# Reworking an antibody Fv against a Mesorhizobium DUF3006 protein

The starting design is an antibody Fv that sits across a largely helical face of its target, a DUF3006 domain-containing protein from Mesorhizobium. Structures and binding changes alike come from a computational model's assessment of each interface, not from measurement.

Target sequence: MEHRHAIRRINDGLWEVYDIDDGRVVFADGVALTNLRDDEALDALELLKGGFLVPSSAPKPADSSLEDTLRSTIRKMKN

Starting Fv: VH: EVQLQQSGAELVKPGASVKLSCTASGFTITSGLMHWVKQRPEQGLEWIGRILVFEDDTKYDPKFQGKATITADTSSNSAYLQLSSLTSEDTAVYYCSRRQFLSALSYWGQGTLVTVSA VL: DIQMTQSPSSLSASLGGKVTITCKASQDISDDLAWYQHKPGKGPRLLIHYADTLQPGIPSRFSGSGSGRDYSFSISNLEPEDIATYYCLQSESLHTFGGGTKLEIK

Numbering is sequential along each chain, not by an antibody scheme. Antibody residues are labelled heavy or light, and all others belong to the target.

The heavy chain covers an acidic helix, with heavy Arg50 pairing with Asp38 and heavy Arg99 with Asp39 and Asp43. CDR-H2 lies against Trp15 on a strand, while heavy Phe101 and heavy Leu102 in CDR-H3 reach Leu47 and Met77, respectively. The light chain faces a basic patch formed by Arg37, Arg71 and Arg75. Each variant is built from and compared with the template, meaning the best design so far.

## 1. Heavy Leu102Val + light Tyr50Arg

Taken together, heavy Leu102Val + light Tyr50Arg are predicted to strongly disfavor binding. In the template, heavy Leu102 rests against Asp43, Met77 and Lys78, and light Tyr50 against Arg75. Valine has less reach, and arginine could repel Arg75, but the variant cannot be placed reliably, so these explanations are guesses. The template stays.

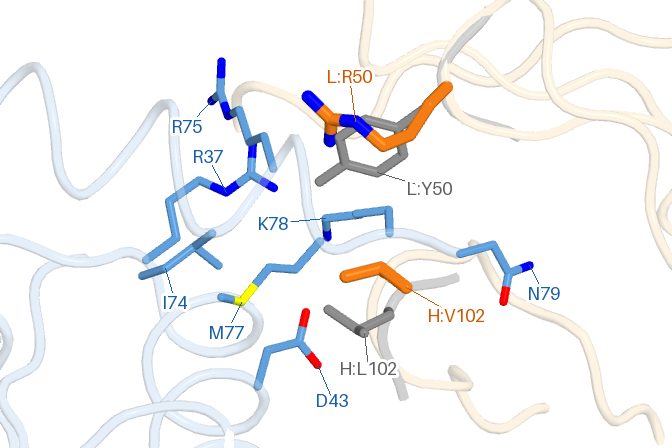
Heavy Leu102Val + light Tyr50Arg overlaid on the earlier pose near Asp43, Arg75 and Met77, with old side chains gray, new ones orange and target residues blue. Only one of the repeated predictions is pictured each time, with dashes for its possible hydrogen bonds; the text goes by what most predictions agree on, which may be fewer bonds.

## 2. Light Ser91Trp + light Glu92Arg

The light Ser91Trp + light Glu92Arg variant is predicted to be the stronger binder, and it becomes the template. Both CDR-L3 positions give up backbone hydrogen bonds to Arg37, and the glutamate's salt bridges to the basic patch disappear. In exchange, light Trp91 hydrogen-bonds to Asp39 and light Arg92 pairs with Glu67, despite sitting near the like charges of Arg37 and Arg71.

Heavy Phe54 also gains contact with Ile7, and heavy Phe101 with Met77, so the Fv may settle differently overall. Neither substitution can be credited alone.

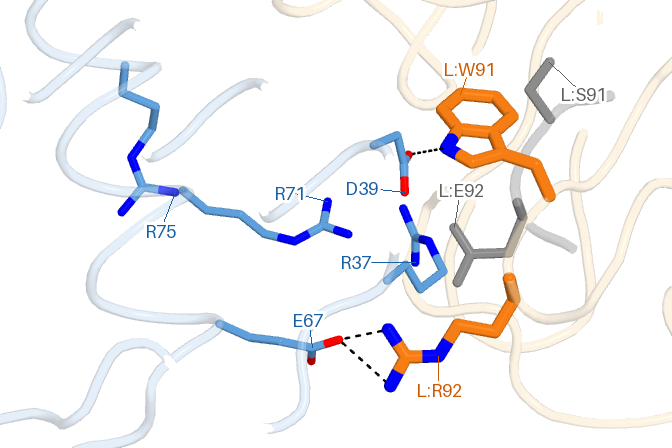
Light Ser91Trp + light Glu92Arg with Arg37, Asp39, Glu67, Arg71 and Arg75.

## 3. Light Ser30Thr

For light Ser30Thr, the computed verdict is neutral for binding. This CDR-L1 position trades a backbone hydrogen bond to Arg71 for hydrogen bonds to Arg75. Meanwhile, heavy Phe101 leaves Met77 and light His49 loses a hydrogen bond to Lys78, so gains and losses may cancel. Serine stays.

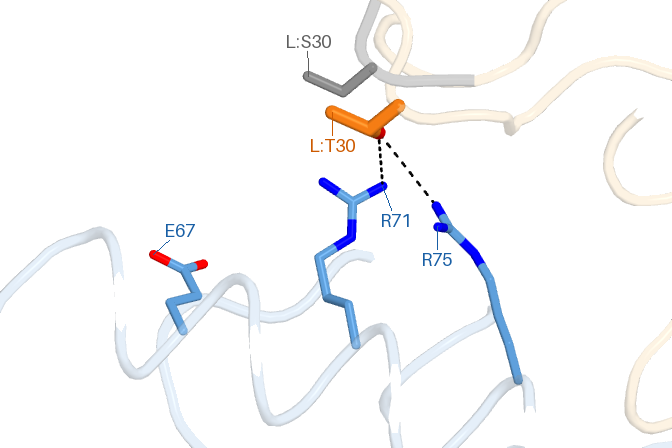
Light Ser30Thr beside Glu67, Arg71 and Arg75.

## 4. Heavy Phe101Pro + heavy Leu102Phe

With heavy Phe101Pro + heavy Leu102Phe, the Fv is expected to associate more readily than the template. The aromatic ring effectively moves one place along CDR-H3. Heavy Pro101 keeps only the Glu46 contact, while heavy Phe102 spans Asp43, Glu46, Leu47, Ile74 and Met77 and adds a backbone hydrogen bond to Lys78.

The ring plausibly suits this partly hydrophobic helical surface, and proline may stiffen the loop, though their effects are not separated. Both are carried forward, despite the loss of the salt bridge from heavy Arg99 to Asp39.

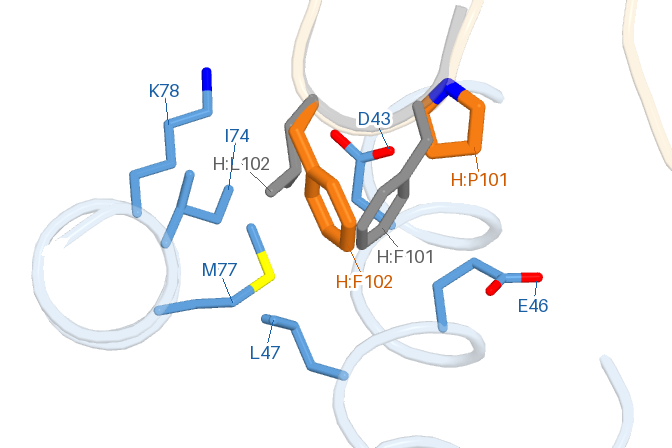
Heavy Phe101Pro + heavy Leu102Phe among Asp43, Glu46, Leu47, Ile74 and Met77.

## 5. Heavy Glu55His

On its own, heavy Glu55His appears to favor binding in the model. Glutamate only leans on Trp15, whereas histidine keeps that contact, packs against Ile7 and hydrogen-bonds to the Ile7 backbone. A flat ring with polar nitrogens probably suits a strand offering both kinds of contact. Histidine joins the template, although light Asp32 now lies near the like charge of Glu67.

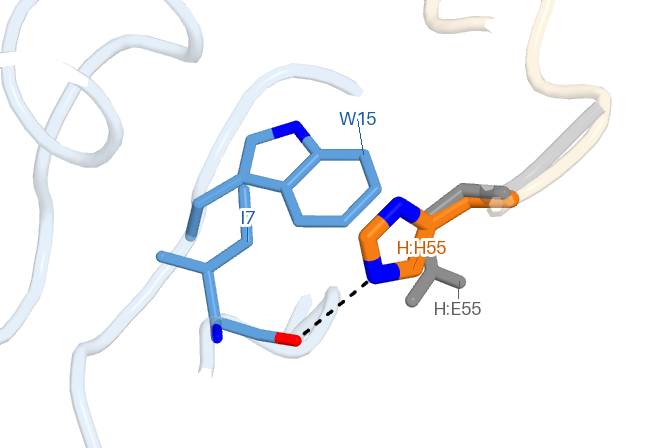
Heavy Glu55His next to Ile7 and Trp15.

## 6. Heavy Phe102Gly + light Arg92Glu

Built from that template, heavy Phe102Gly + light Arg92Glu is the weaker predicted binder. Glycine retains the backbone hydrogen bond to Asp43 but none of the ring's packing. The restored light Glu92 pairs with Arg37 and Arg75 in place of Glu67, and light Asp32 and light Tyr50 also engage Arg75. These gains apparently fail to cover the losses, and neither substitution is kept.

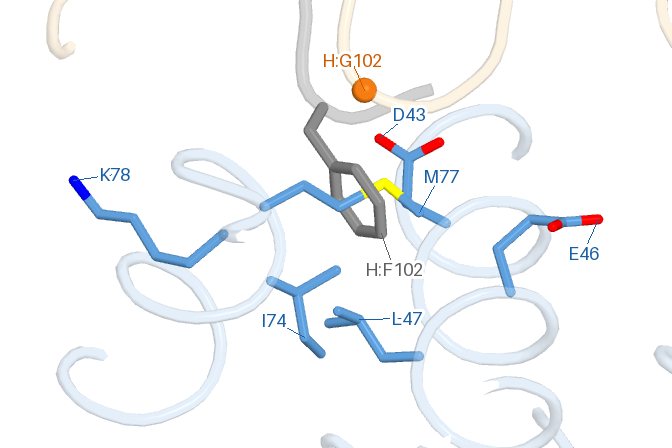
Heavy Phe102Gly with Asp43, Leu47, Ile74 and Met77.

## 7. Light Asp31Trp

The change light Asp31Trp is computed to be neutral for binding. Both side chains only graze Arg71, so the extra bulk seems to find nothing useful to cover. The template is unchanged.

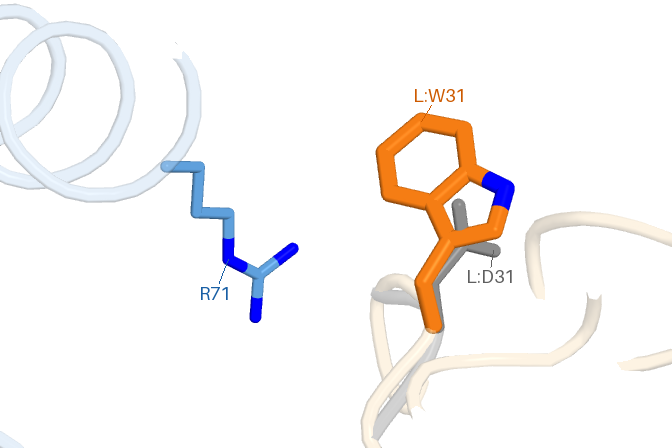
Light Asp31Trp near Arg71.

## 8. Heavy Asp57Thr + heavy Phe102Tyr

The heavy Asp57Thr + heavy Phe102Tyr variant is predicted to associate far less readily and is dropped. Tyrosine reproduces the phenylalanine's contacts. Threonine, however, loses the salt bridge to Arg9 and the packing on Trp15 that heavy Asp57 has in the template, and heavy His55 lets go of Ile7. That points toward CDR-H2, without excluding a cost from the tyrosine hydroxyl.

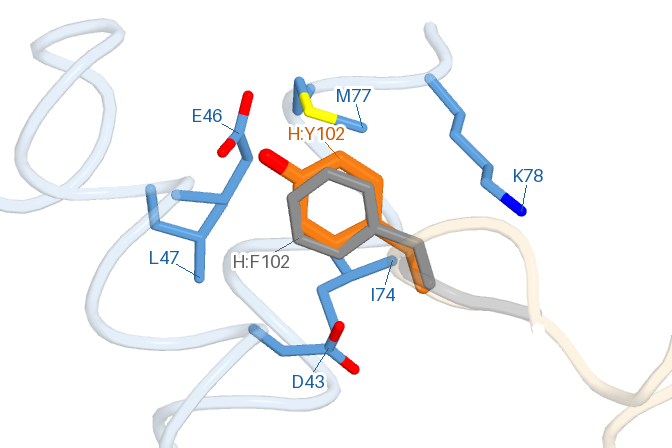
Heavy Phe102Tyr among Asp43, Glu46, Leu47, Ile74 and Met77.

## 9. Heavy Arg50Lys + light Asp31Glu

As a pair, heavy Arg50Lys + light Asp31Glu appear binding-neutral in the model. Lysine preserves the salt bridge to Asp38, suggesting that either cation can serve. The longer light Glu31 reaches Arg71 for a salt bridge, perhaps offset by heavy Asp57 now lying near Asp38. Neither is adopted.

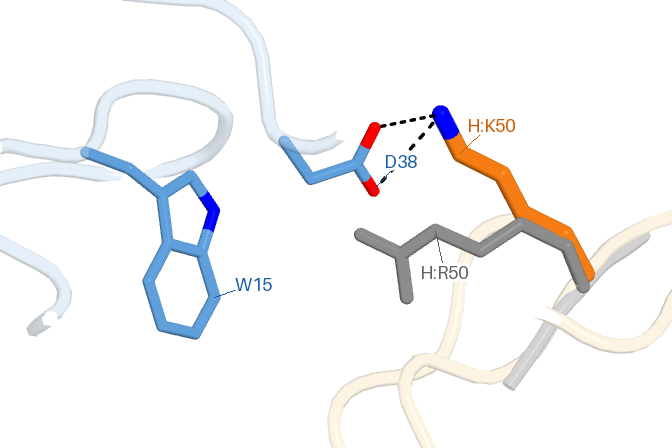
Heavy Arg50Lys beside Trp15 and Asp38.

## 10. Heavy Pro101Ala + light Trp91Glu

The heavy Pro101Ala + light Trp91Glu variant is modelled as neither a stronger nor a weaker binder. Alanine only brushes Asp43 and Glu46, while glutamate loses the tryptophan's hydrogen bond to Asp39 and scarcely reaches Arg37. The contacts do not explain why these losses are tolerated, but neither replaced side chain looks essential. The template keeps both.

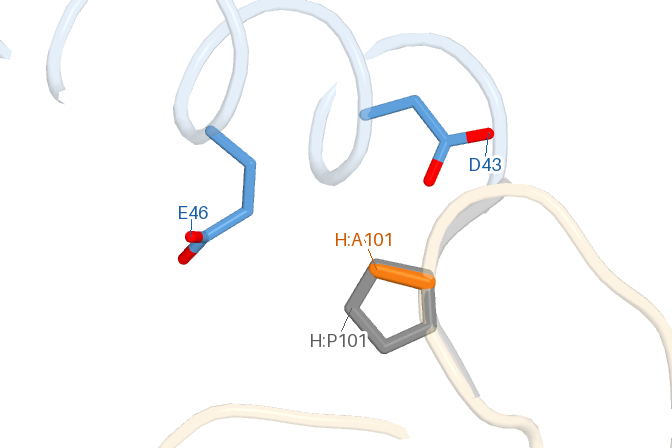
Heavy Pro101Ala near Asp43 and Glu46.

## 11. Heavy Asp57Glu + heavy Arg99Tyr

For heavy Asp57Glu + heavy Arg99Tyr, the prediction is strongly destabilizing for binding. No dependable pose emerges, so the new contacts are unknown. Tyrosine cannot replace the salt bridge from heavy Arg99 to Asp43, and glutamate may be too long to fit against Arg9 and Trp15. Either could be responsible, and both are discarded.

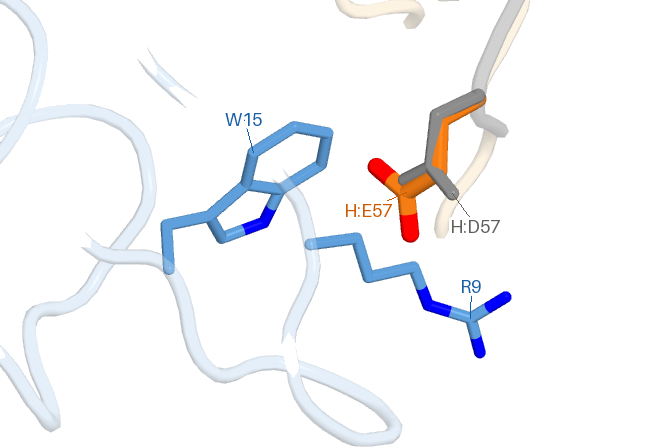
Heavy Asp57Glu overlaid on the earlier pose beside Arg9 and Trp15.

## 12. Heavy Leu33Ala + heavy Leu52Met

With heavy Leu33Ala + heavy Leu52Met, the Fv is expected to associate about as readily as the template, which stays. Alanine in CDR-H1 gives up nearly all the leucine's packing on Asp38, Asp39 and Leu42. The flexible methionine keeps the Trp15 and Leu42 contacts and extends to Asp38, possibly compensating.

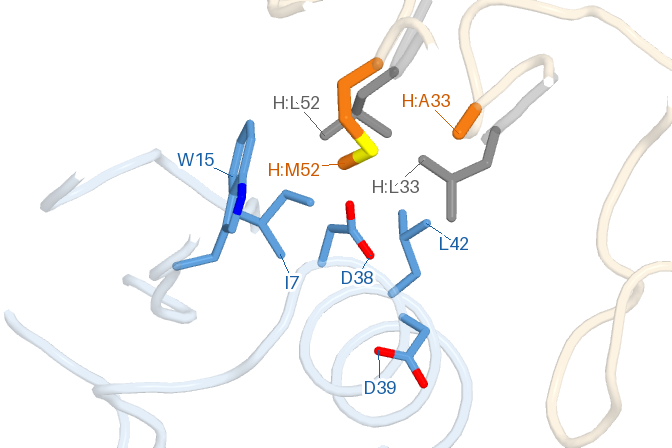
Heavy Leu33Ala + heavy Leu52Met with Trp15, Asp38, Asp39 and Leu42.

## 13. Heavy Asp57Leu + heavy Phe102Gly

Together, heavy Asp57Leu + heavy Phe102Gly are predicted to disfavor binding sharply. Leucine still lies against Trp15 but cannot pair with Arg9, and glycine again removes the ring's packing. The drop exceeds that of variant 6, hinting that the salt bridge matters, although the two also differ at light position 92. Neither substitution is retained.

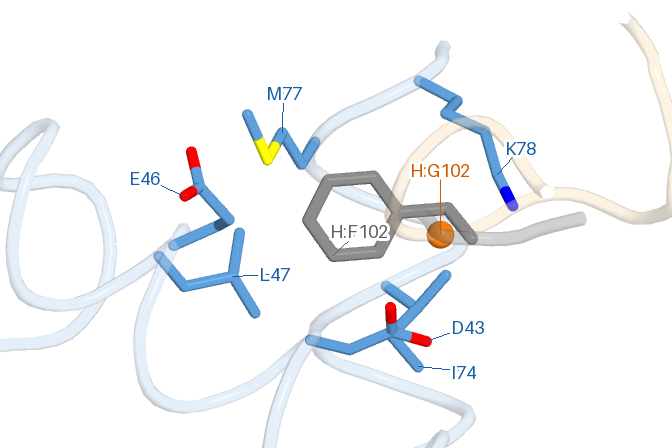
Heavy Phe102Gly facing Asp43, Glu46, Leu47, Ile74 and Met77.

## 14. Heavy Asp57Gly

The heavy Asp57Gly variant is a far weaker predicted binder than the template. Glycine loses both the Arg9 salt bridge and the Trp15 packing. With nothing else substituted, this isolates the aspartate's importance, probably through those contacts, though added loop flexibility could contribute. Aspartate stays.

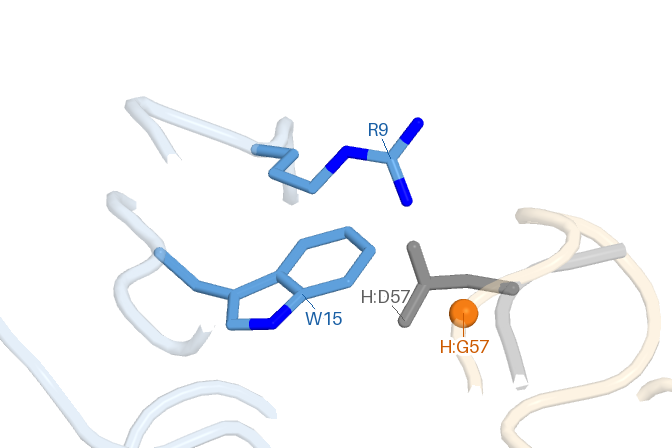
Heavy Asp57Gly beside Arg9 and Trp15.

## 15. Heavy Asp57Phe + heavy Phe102Arg

For heavy Asp57Phe + heavy Phe102Arg, the computed verdict is strongly destabilizing for binding. Heavy Phe57 touches Arg9, Gly13 and Trp15 but offers no countercharge. Heavy Arg102 hydrogen-bonds to the backbones of Met77 and Lys78 while losing Glu46 and Ile74. The new contacts apparently cannot replace the old ones, and the template stands.

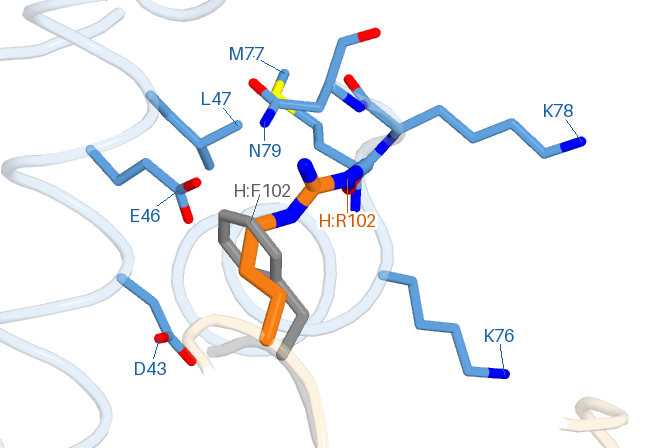
Heavy Phe102Arg with Asp43, Leu47, Met77, Lys78 and Asn79.

## The final design and what the target wants

The best design is variant 5, carrying light Ser91Trp + light Glu92Arg + heavy Phe101Pro + heavy Leu102Phe + heavy Glu55His. It is predicted to bind far better than the start, with a confidently modelled interface.

Final Fv: VH: EVQLQQSGAELVKPGASVKLSCTASGFTITSGLMHWVKQRPEQGLEWIGRILVFHDDTKYDPKFQGKATITADTSSNSAYLQLSSLTSEDTAVYYCSRRQPFSALSYWGQGTLVTVSA VL: DIQMTQSPSSLSASLGGKVTITCKASQDISDDLAWYQHKPGKGPRLLIHYADTLQPGIPSRFSGSGSGRDYSFSISNLEPEDIATYYCLQWRSLHTFGGGTKLEIK

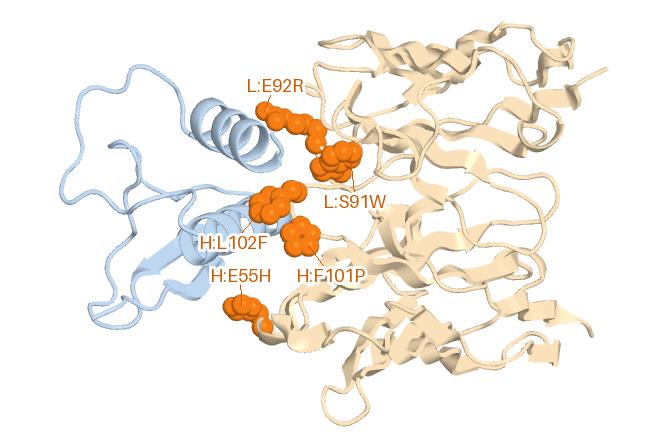
The whole final complex, with the target pale blue, the Fv pale orange and side chains that differ from the start as orange spheres.

The predictions most clearly favor aspartate at heavy 57, facing Arg9 and Trp15, since every variant replacing it fares far worse. Nearby, they prefer histidine to glutamate at heavy 55, against Ile7. Over the helices, they favor phenylalanine at heavy 102 covering Leu47, Ile74 and Met77, arginine at heavy 99 for Asp43, and arginine or lysine at heavy 50 for Asp38, though that evidence comes from paired substitutions.

On the light chain, the favored design pairs light Arg92 with Glu67, also never tested alone, while light positions 30, 31 and 91 tolerate the later substitutions tried. The predictions argue against replacing heavy Asp57, shrinking heavy Phe102 or removing the positive charge opposite Asp43.